# Side-chain replacements in a minibinder against a bacterial protein

Our target is a bacterial carboxypeptidase regulatory-like domain-containing protein.

Target sequence: MKARHLFLATVPSLMLATSWPRVAAAQSTLVVVSVRDSTGAPVLPSRIDVLGMSIFALGDSLGRVVLSKVPGGRRTLQVRGIGFEDRQVAVDVVGDTLRLAAIVLRRTATARSVRIAVF

Starting minibinder: MEIELDDNGDPITNYSAEEILEIFERLIKEEGEDDFSKQVLEMLKKAKSKKEALAYFILYKQFQ

Predicted structure:
């Protein structure tokens, strides 16, 4: 009776299935973009966030933003600058380095400036 | 740190870029560091004018 436990729980040689690709999301892309106003001047300071993730970067004095280690796939960037309207931009992140066209922000029509920034 | 704004909304300060950096370093030491404060710190270290330094300081205070 007990000797019939040969359990064919049969390890179906499934160890071979261990190589399933865990995901394209393992891809890590450098995303490079400039943020500019309507005249083509750089927006300083600026910040870009990858929505839904803890990934962001700050723009430099030339308006250039470099996001590191962005997972591949369809992503939405939230682009913000002091004195400018926020803008969301959808991008398809692929490759080792993705260089986007410049993102143009509009100045806030009400001129809601940094005057409320108390330090 | 107290910042006045001119009629165009641009910050006015008597602090140098180096002094702004020192003030920021004290601030994050007291508040704790995170990825945002570290990136602002790197920008402050590279800032070439007090206006540039103030821009990053204001960005930090507005988006923290």
């Amino acid at each position: 009776m007990k000797a019939r436990h040969l359990f064919l729980a049969t390890v179906p040689s499934l160890m071979l299935a261990t190589s399933w690709p865990r995901v394209a999301a393992a891809q890590s892309t450098l995303v490079v973009v400039s943020v500019r106003d309507s005249t083509g001047a750089p927006v300083l300071p600026s910040r870009i966030d990858v929505l839904g993730m803890s990934i962001f970067a700050l723009g430099d004095s030339l308006g250039r933003v470099v996001l590191s280690k962005v997972p591949g796939g369809r992503r939405t960037l939230q682009v913000r600058g002091i004195g400018f309207e926020d803008r969301q931009v959808a991008v398809d992140v692929v490759g080792d380095t993705l260089r986007l066209a410049a993102i143009v922000l509009r100045r806030t029509a009400t001129a809601r400036s940094v005057r409320i920034a108390v330090f | 740190m107290e910042i006045e704004l001119d009629d165009n909304g641009d910050p006015i300060t008597n602090y140098s870029a180096e002094e702004i950096l020192e003030i920021f370093e004290r601030l994050i030491k007291e508040e704790g560091e995170d990825d945002f404060s570290k990136q602002v710190l790197e920008m402050l270290k590279k800032a070439k004018s007090k206006k540039e330094a103030l821009a990053y300081f204001i960005l930090y205070k507005q988006f923290q």

Every structure and binding outcome here is a computer prediction, and none has been measured.

## Tyr56→Phe

In silico, Tyr56→Phe should lower affinity for the target. In the parent, our best design so far, this helix 3 tyrosine rests against the target's Leu44 and Pro45 and hydrogen-bonds to its Gly59 backbone. Phenylalanine keeps the nonpolar contacts and adds target Leu58, but it has no hydroxyl to make that bond. The binder shifts, and new backbone bonds at its N-terminus apparently fail to compensate. We keep tyrosine.

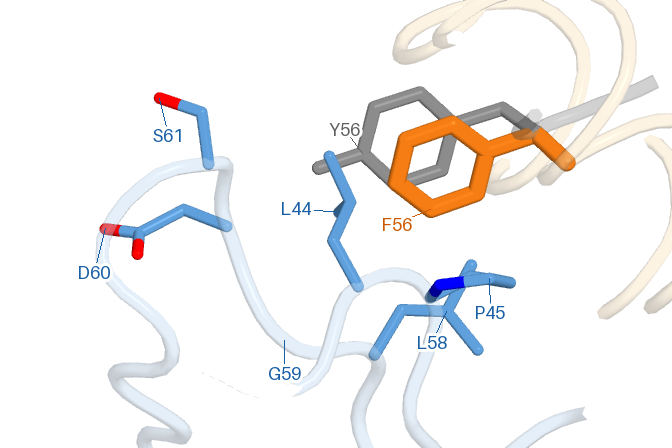
Tyr56→Phe, with the old side chain in gray, the new one in orange, and target residues including Leu44, Pro45 and Gly59 in blue. Throughout, dashed lines are the polar contacts of just the one model drawn; the text goes by what most predictions agree on, which may be fewer bonds.

## Leu59→Val

In this model, Leu59→Val appears to leave the binder worse at binding the target. From helix 3, leucine spans the target's Pro45, Leu58 and Ile82, whereas valine reaches only Pro45. The shorter side chain probably leaves this hydrophobic patch underfilled, and leucine stays.

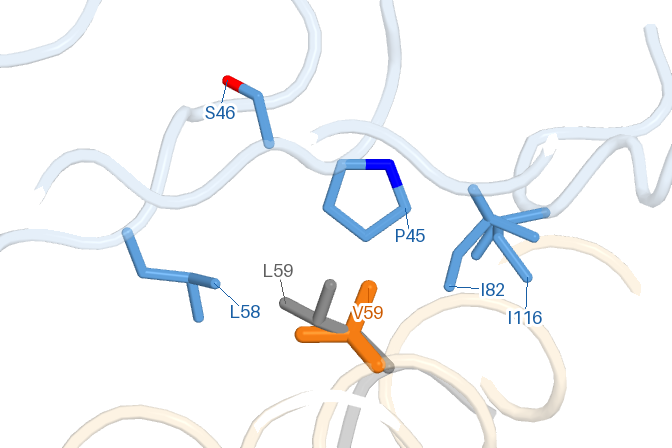
Leu59→Val beside target residues including Pro45, Leu58 and Ile82.

## Met43→Lys

Once Met43→Lys is introduced, the predicted interaction persists essentially unaltered. Either side chain extends from helix 2 to lie against target Leu58, so lysine's long hydrocarbon stem can presumably stand in for methionine. With no clear gain, we stay with the parent.

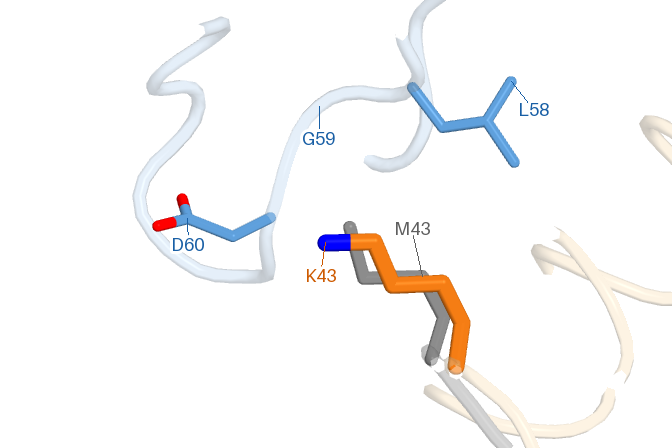
Met43→Lys with the target's Leu58, Gly59 and Asp60.

## Tyr56→Ile

Tyr56→Ile is likely a major setback. The model can no longer place the binder reliably, so we have no new contacts to inspect. Isoleucine lacks both the ring that meets target Leu44 and Pro45 and the hydroxyl that bonds to target Gly59, which may be why it fares worse than phenylalanine. We discard it.

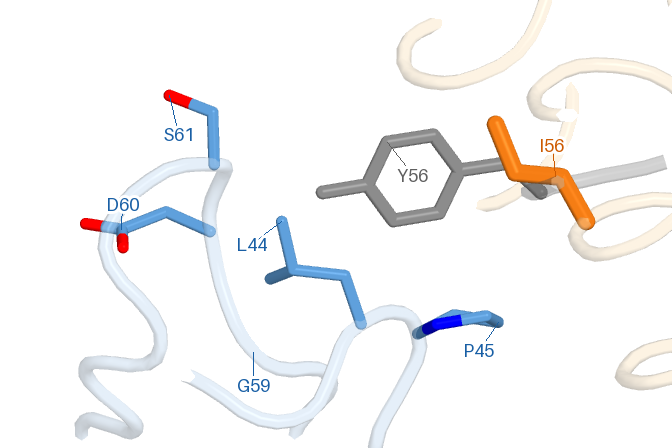
Tyr56→Ile near target residues including Leu44, Pro45 and Gly59.

## Tyr56→Val and Ile58→Phe

In the presence of Tyr56→Val and Ile58→Phe, modelled binding appears greatly diminished. Again, no trustworthy arrangement of the complex emerges. The binder's Ile58, also on helix 3, has no consistent target contact in the parent, so it is tempting to blame the missing tyrosine. But the added phenylalanine could contribute too, and we cannot separate them. Neither is kept.

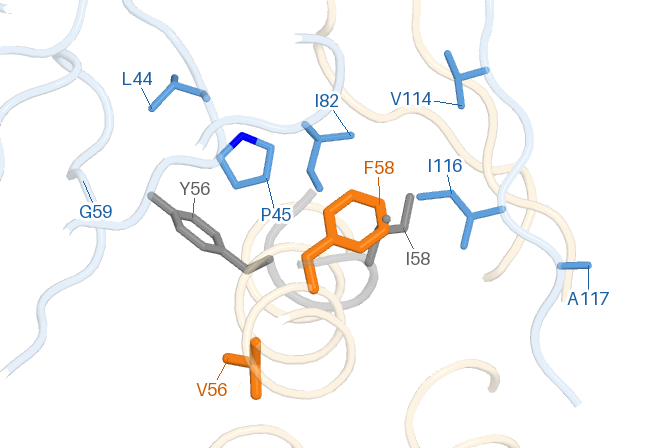
Tyr56→Val and Ile58→Phe with target residues including Leu44, Pro45, Ile82 and Ile116.

## Val40→Ala

Checked in silico, Val40→Ala looks like a wash. Valine, on helix 2, only grazes target Leu58, as does alanine, so there is probably little to lose by trimming it. Helix 3 picks up contacts with the target's Ser46, Ile82 and Ile116, without evident benefit. The parent stands.

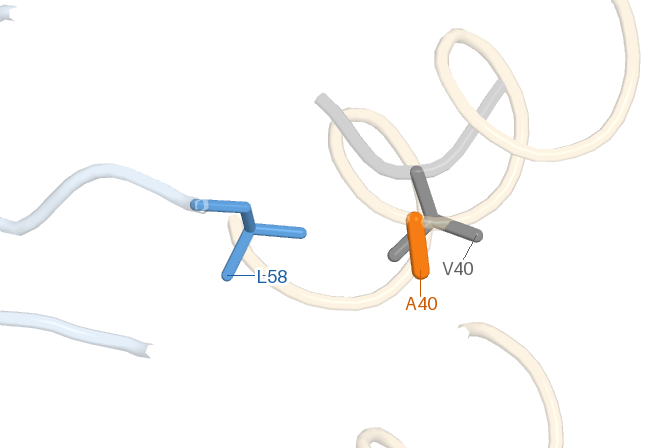
Val40→Ala next to the target's Leu58.

## Tyr56→Trp

In silico, Tyr56→Trp should reduce affinity. The larger ring touches target Pro45 and Leu58 but gives up Leu44 and the Gly59 hydrogen bond. The binder moves, and helix 2 loses some of its packing against target Phe56 and Leu58. Taken together, the variants at binder position 56 suggest that a ring helps, and that tyrosine's size and hydroxyl suit the site best. We retain it.

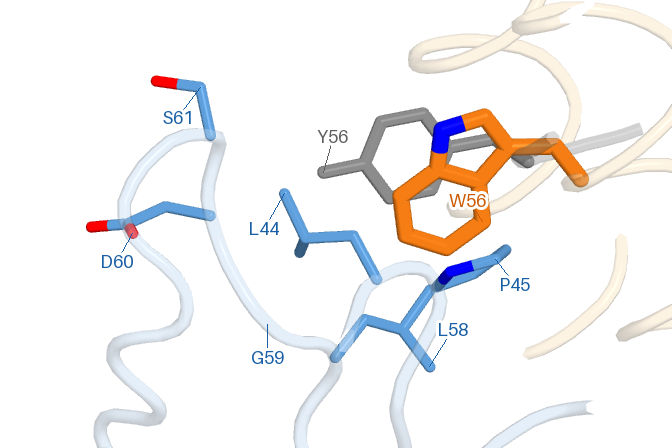
Tyr56→Trp among target residues including Leu44, Pro45, Leu58 and Gly59.

## Gln39→Asn

In this model, Gln39→Asn appears to leave the binder no better or worse at binding. Glutamine reaches from helix 2 to hydrogen-bond with the backbone of target Phe56 and Leu58. Asparagine, a carbon shorter, still touches both residues but loses the bonds. Perhaps those bonds add little, or perhaps new contacts, from binder Glu2 to target Arg115 and from binder Ile58 to target Ile82, offset the loss. Glutamine stays.

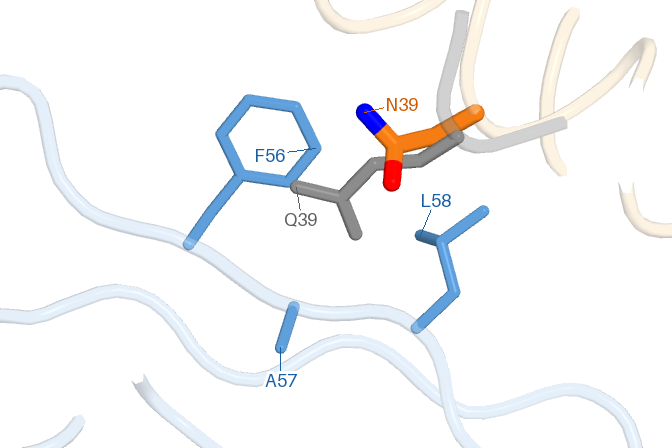
Gln39→Asn alongside the target's Phe56, Ala57 and Leu58.

## Asp35→Glu

Once Asp35→Glu is introduced, the computed interaction strengthens. This helix 2 residue leans on target Phe56 before and after, so the contacts don't explain the gain. Glutamate's extra methylene might let it settle more comfortably against the ring while carrying the same charge. This variant becomes the parent.

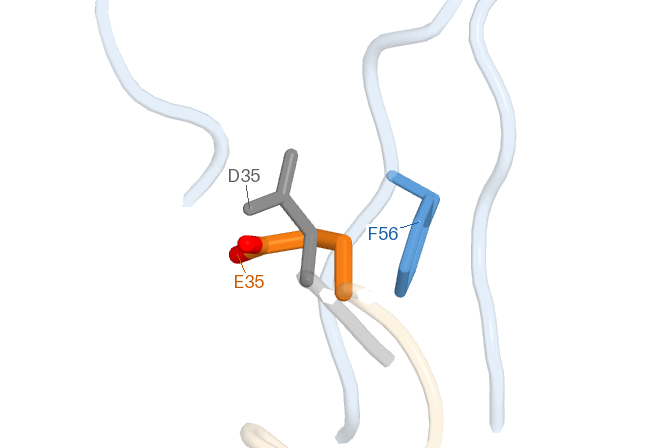
Asp35→Glu beside the target's Phe56.

## Met1→Gly

Met1→Gly is likely an improvement. Here the binder's N-terminal strand pairs with a strand of the target. In the parent, Met1 makes a backbone-to-backbone hydrogen bond with target Ile116 and touches target Val118. Glycine bonds to the Val118 backbone instead, and binder Tyr15 gains contact with target Phe119. A flexible residue with no side chain may let the strands pair more easily. We carry Gly1 forward with Glu35.

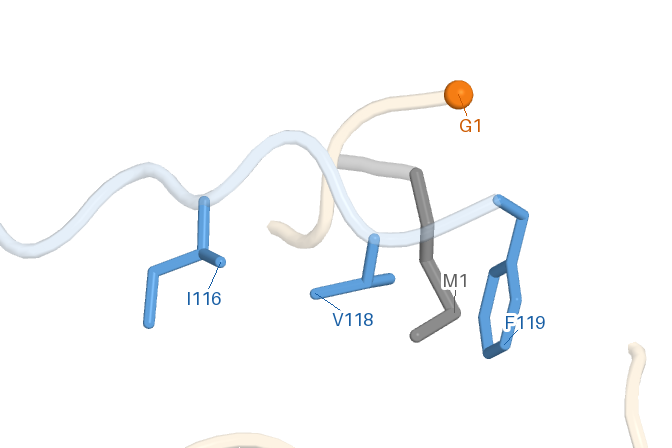
Met1→Gly with the target's Ile116, Val118 and Phe119.

## Phe36→Ile and Met43→Tyr

With Phe36→Ile and Met43→Tyr present, predicted binding appears sharply diminished. In the parent, both of these helix 2 residues touch target Leu58, and Phe36 also meets target Phe56. The variant cannot be positioned on the target with any certainty. A β-branched isoleucine and a bulky tyrosine could each disturb this face of the helix, so we can't assign the blame. We drop both.

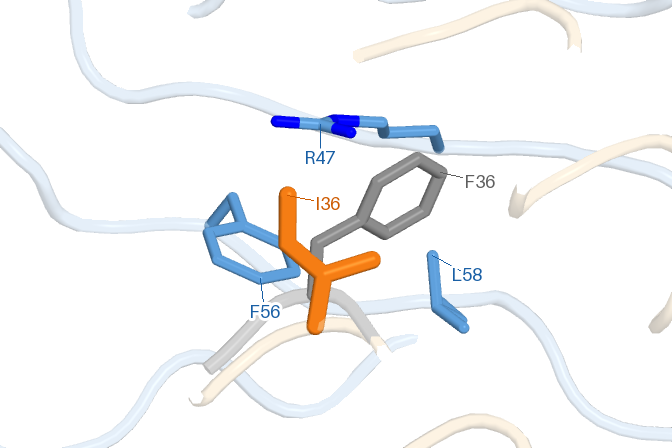
Phe36→Ile with the target's Arg47, Phe56 and Leu58.

## Ala55→Ile

Checked in silico, Ala55→Ile looks like a severe downgrade. Alanine tucks helix 3 against the target's Leu44 and Pro45, while isoleucine retains only Pro45. The losses spread: binder Tyr56 leaves target Leu44, binder Leu59 leaves target Ile82, and binder Gln39 loses its bond to target Phe56. The extra bulk plausibly wedges the surfaces apart. We keep alanine.

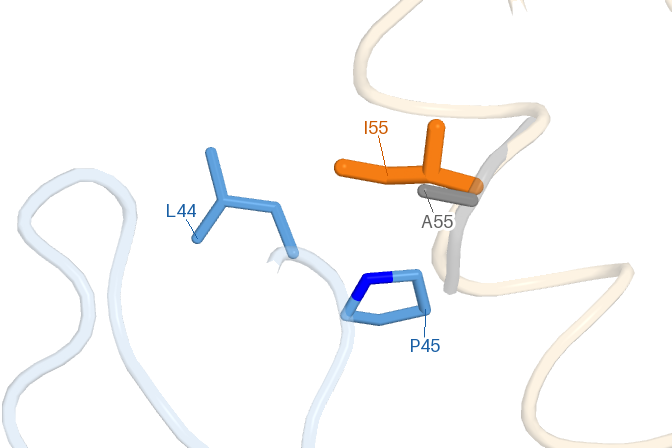
Ala55→Ile facing the target's Leu44 and Pro45.

## Ile23→Tyr

In silico, Ile23→Tyr should not appreciably alter affinity. Isoleucine, on helix 1, touches the target's terminal Phe119, whereas tyrosine finds no lasting partner. The binder shifts and sheds other contacts with target Val118 and Phe119, which suggests that side-chain packing at this edge matters relatively little. The parent is unchanged.

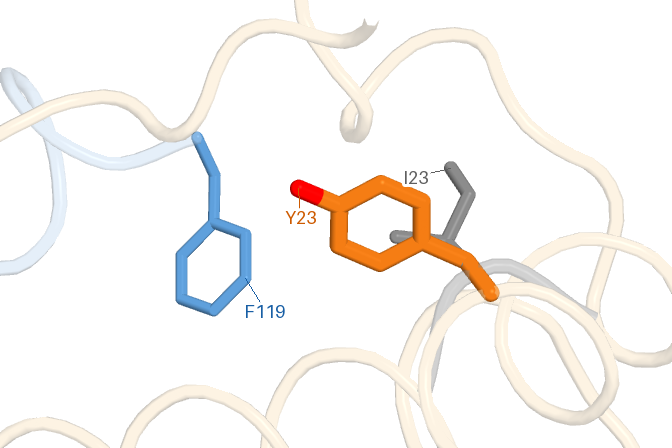
Ile23→Tyr near the target's Phe119.

## Phe36→Tyr

In this model, Phe36→Tyr appears to leave the binder far worse at binding. The ring still meets target Phe56 and Leu58, and the contact that disappears, between binder Phe63 and target Arg47, hardly explains so large a drop. One possibility is that the added hydroxyl is poorly accommodated beside this nonpolar patch. We set the variant aside.

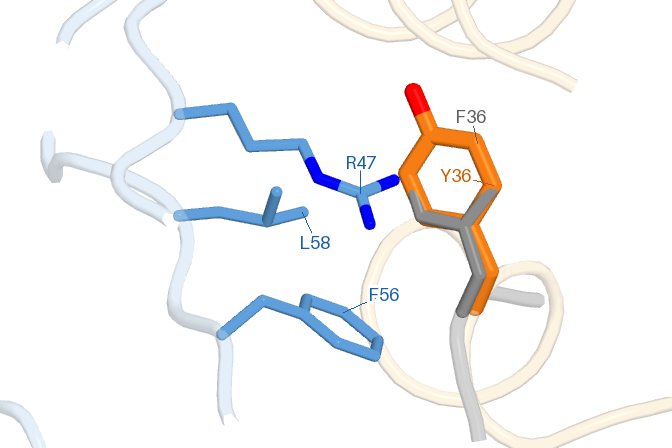
Phe36→Tyr beside the target's Arg47, Phe56 and Leu58.

## Val40→Thr

Once Val40→Thr is introduced, the modelled interaction remains much the same. Threonine resembles valine in shape and likewise just brushes target Leu58, although binder Leu59 loses touch with that residue. As with alanine, position 40 seems tolerant of a small side chain. We leave valine in place.

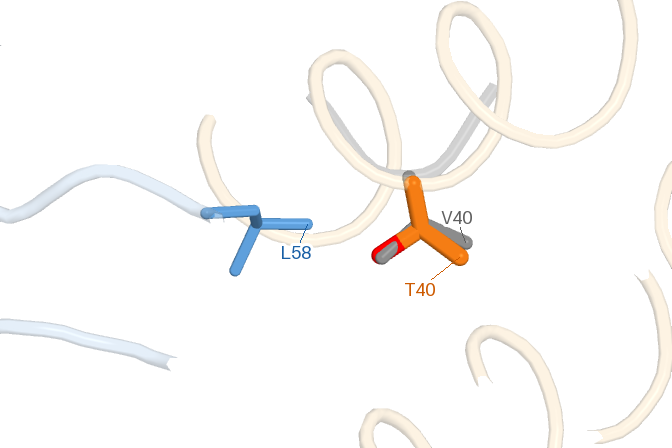
Val40→Thr next to the target's Leu58.

## Phe36→Leu and Ile58→Ala

Together, Phe36→Leu and Ile58→Ala are likely an improvement. On helix 2, leucine keeps target Phe56 but lets go of target Leu58. On helix 3, the parent's Ile58 now touches target Ile82 and Ile116, and alanine keeps only Ile116. Binder Leu59 and Gln62 also leave Ile82, while binder Glu52 gains target Ser61.

Since contacts are mostly lost, they don't readily explain the gain. Smaller nonpolar side chains may let the helices seat better, but neither replacement is tested alone, so neither gets individual credit. We keep both.

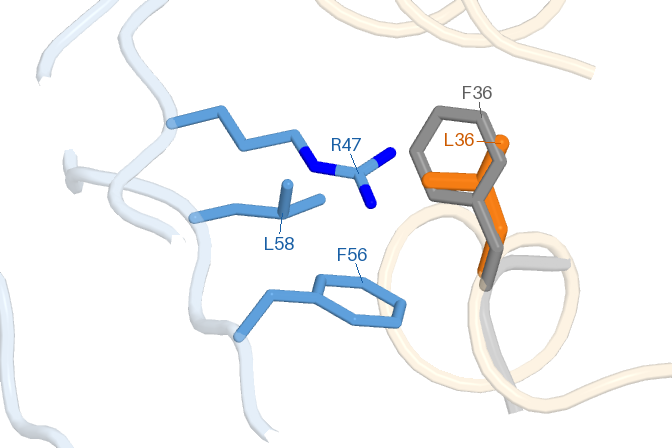
Phe36→Leu with the target's Arg47, Phe56 and Leu58.

## Met1→Gly, Asp35→Glu, Phe36→Leu and Ile58→Ala combined

The best design overall carries these four replacements. It is predicted to bind far better than the starting design, and its interface is modelled with confidence.

Final sequence: GEIELDDNGDPITNYSAEEILEIFERLIKEEGEDELSKQVLEMLKKAKSKKEALAYFALYKQFQ

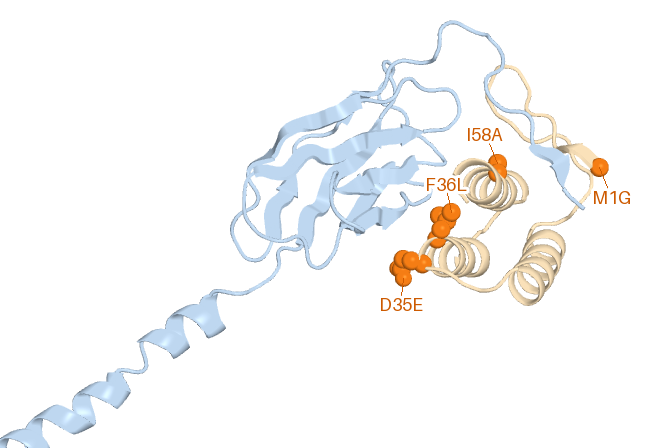
The whole final complex, with the target in pale blue, the binder in pale orange, and side chains that differ from the start as orange spheres.

So what does this target want from a binder? On helix 3, the predictions favor a close fit around the target's Leu44 and Pro45. That means a small alanine at binder position 55, a tyrosine at 56 that can reach the target's Gly59 backbone, and a leucine at 59 for nonpolar reach. Binder Phe63 extends this face to the target's Arg47 and Arg80, though it is never varied.

On helix 2, facing target Phe56 and Leu58, the predictions favor glutamate at 35 and a nonpolar residue at 36, with leucine doing best when paired with alanine at binder position 58. Positions 39, 40 and 43 each tolerate the single replacements we have seen. At the N-terminus, the model favors glycine leading a strand that pairs with the backbone of target Ile116 and Val118, next to a salt bridge from binder Glu4 to target Arg115.

The predictions warn against adding bulk at 55, replacing the tyrosine at 56, shortening 59, putting tyrosine at 36, or combining isoleucine at 36 with tyrosine at 43. Throughout, they seem to reward side chains that fit their sites more than they reward additional contacts.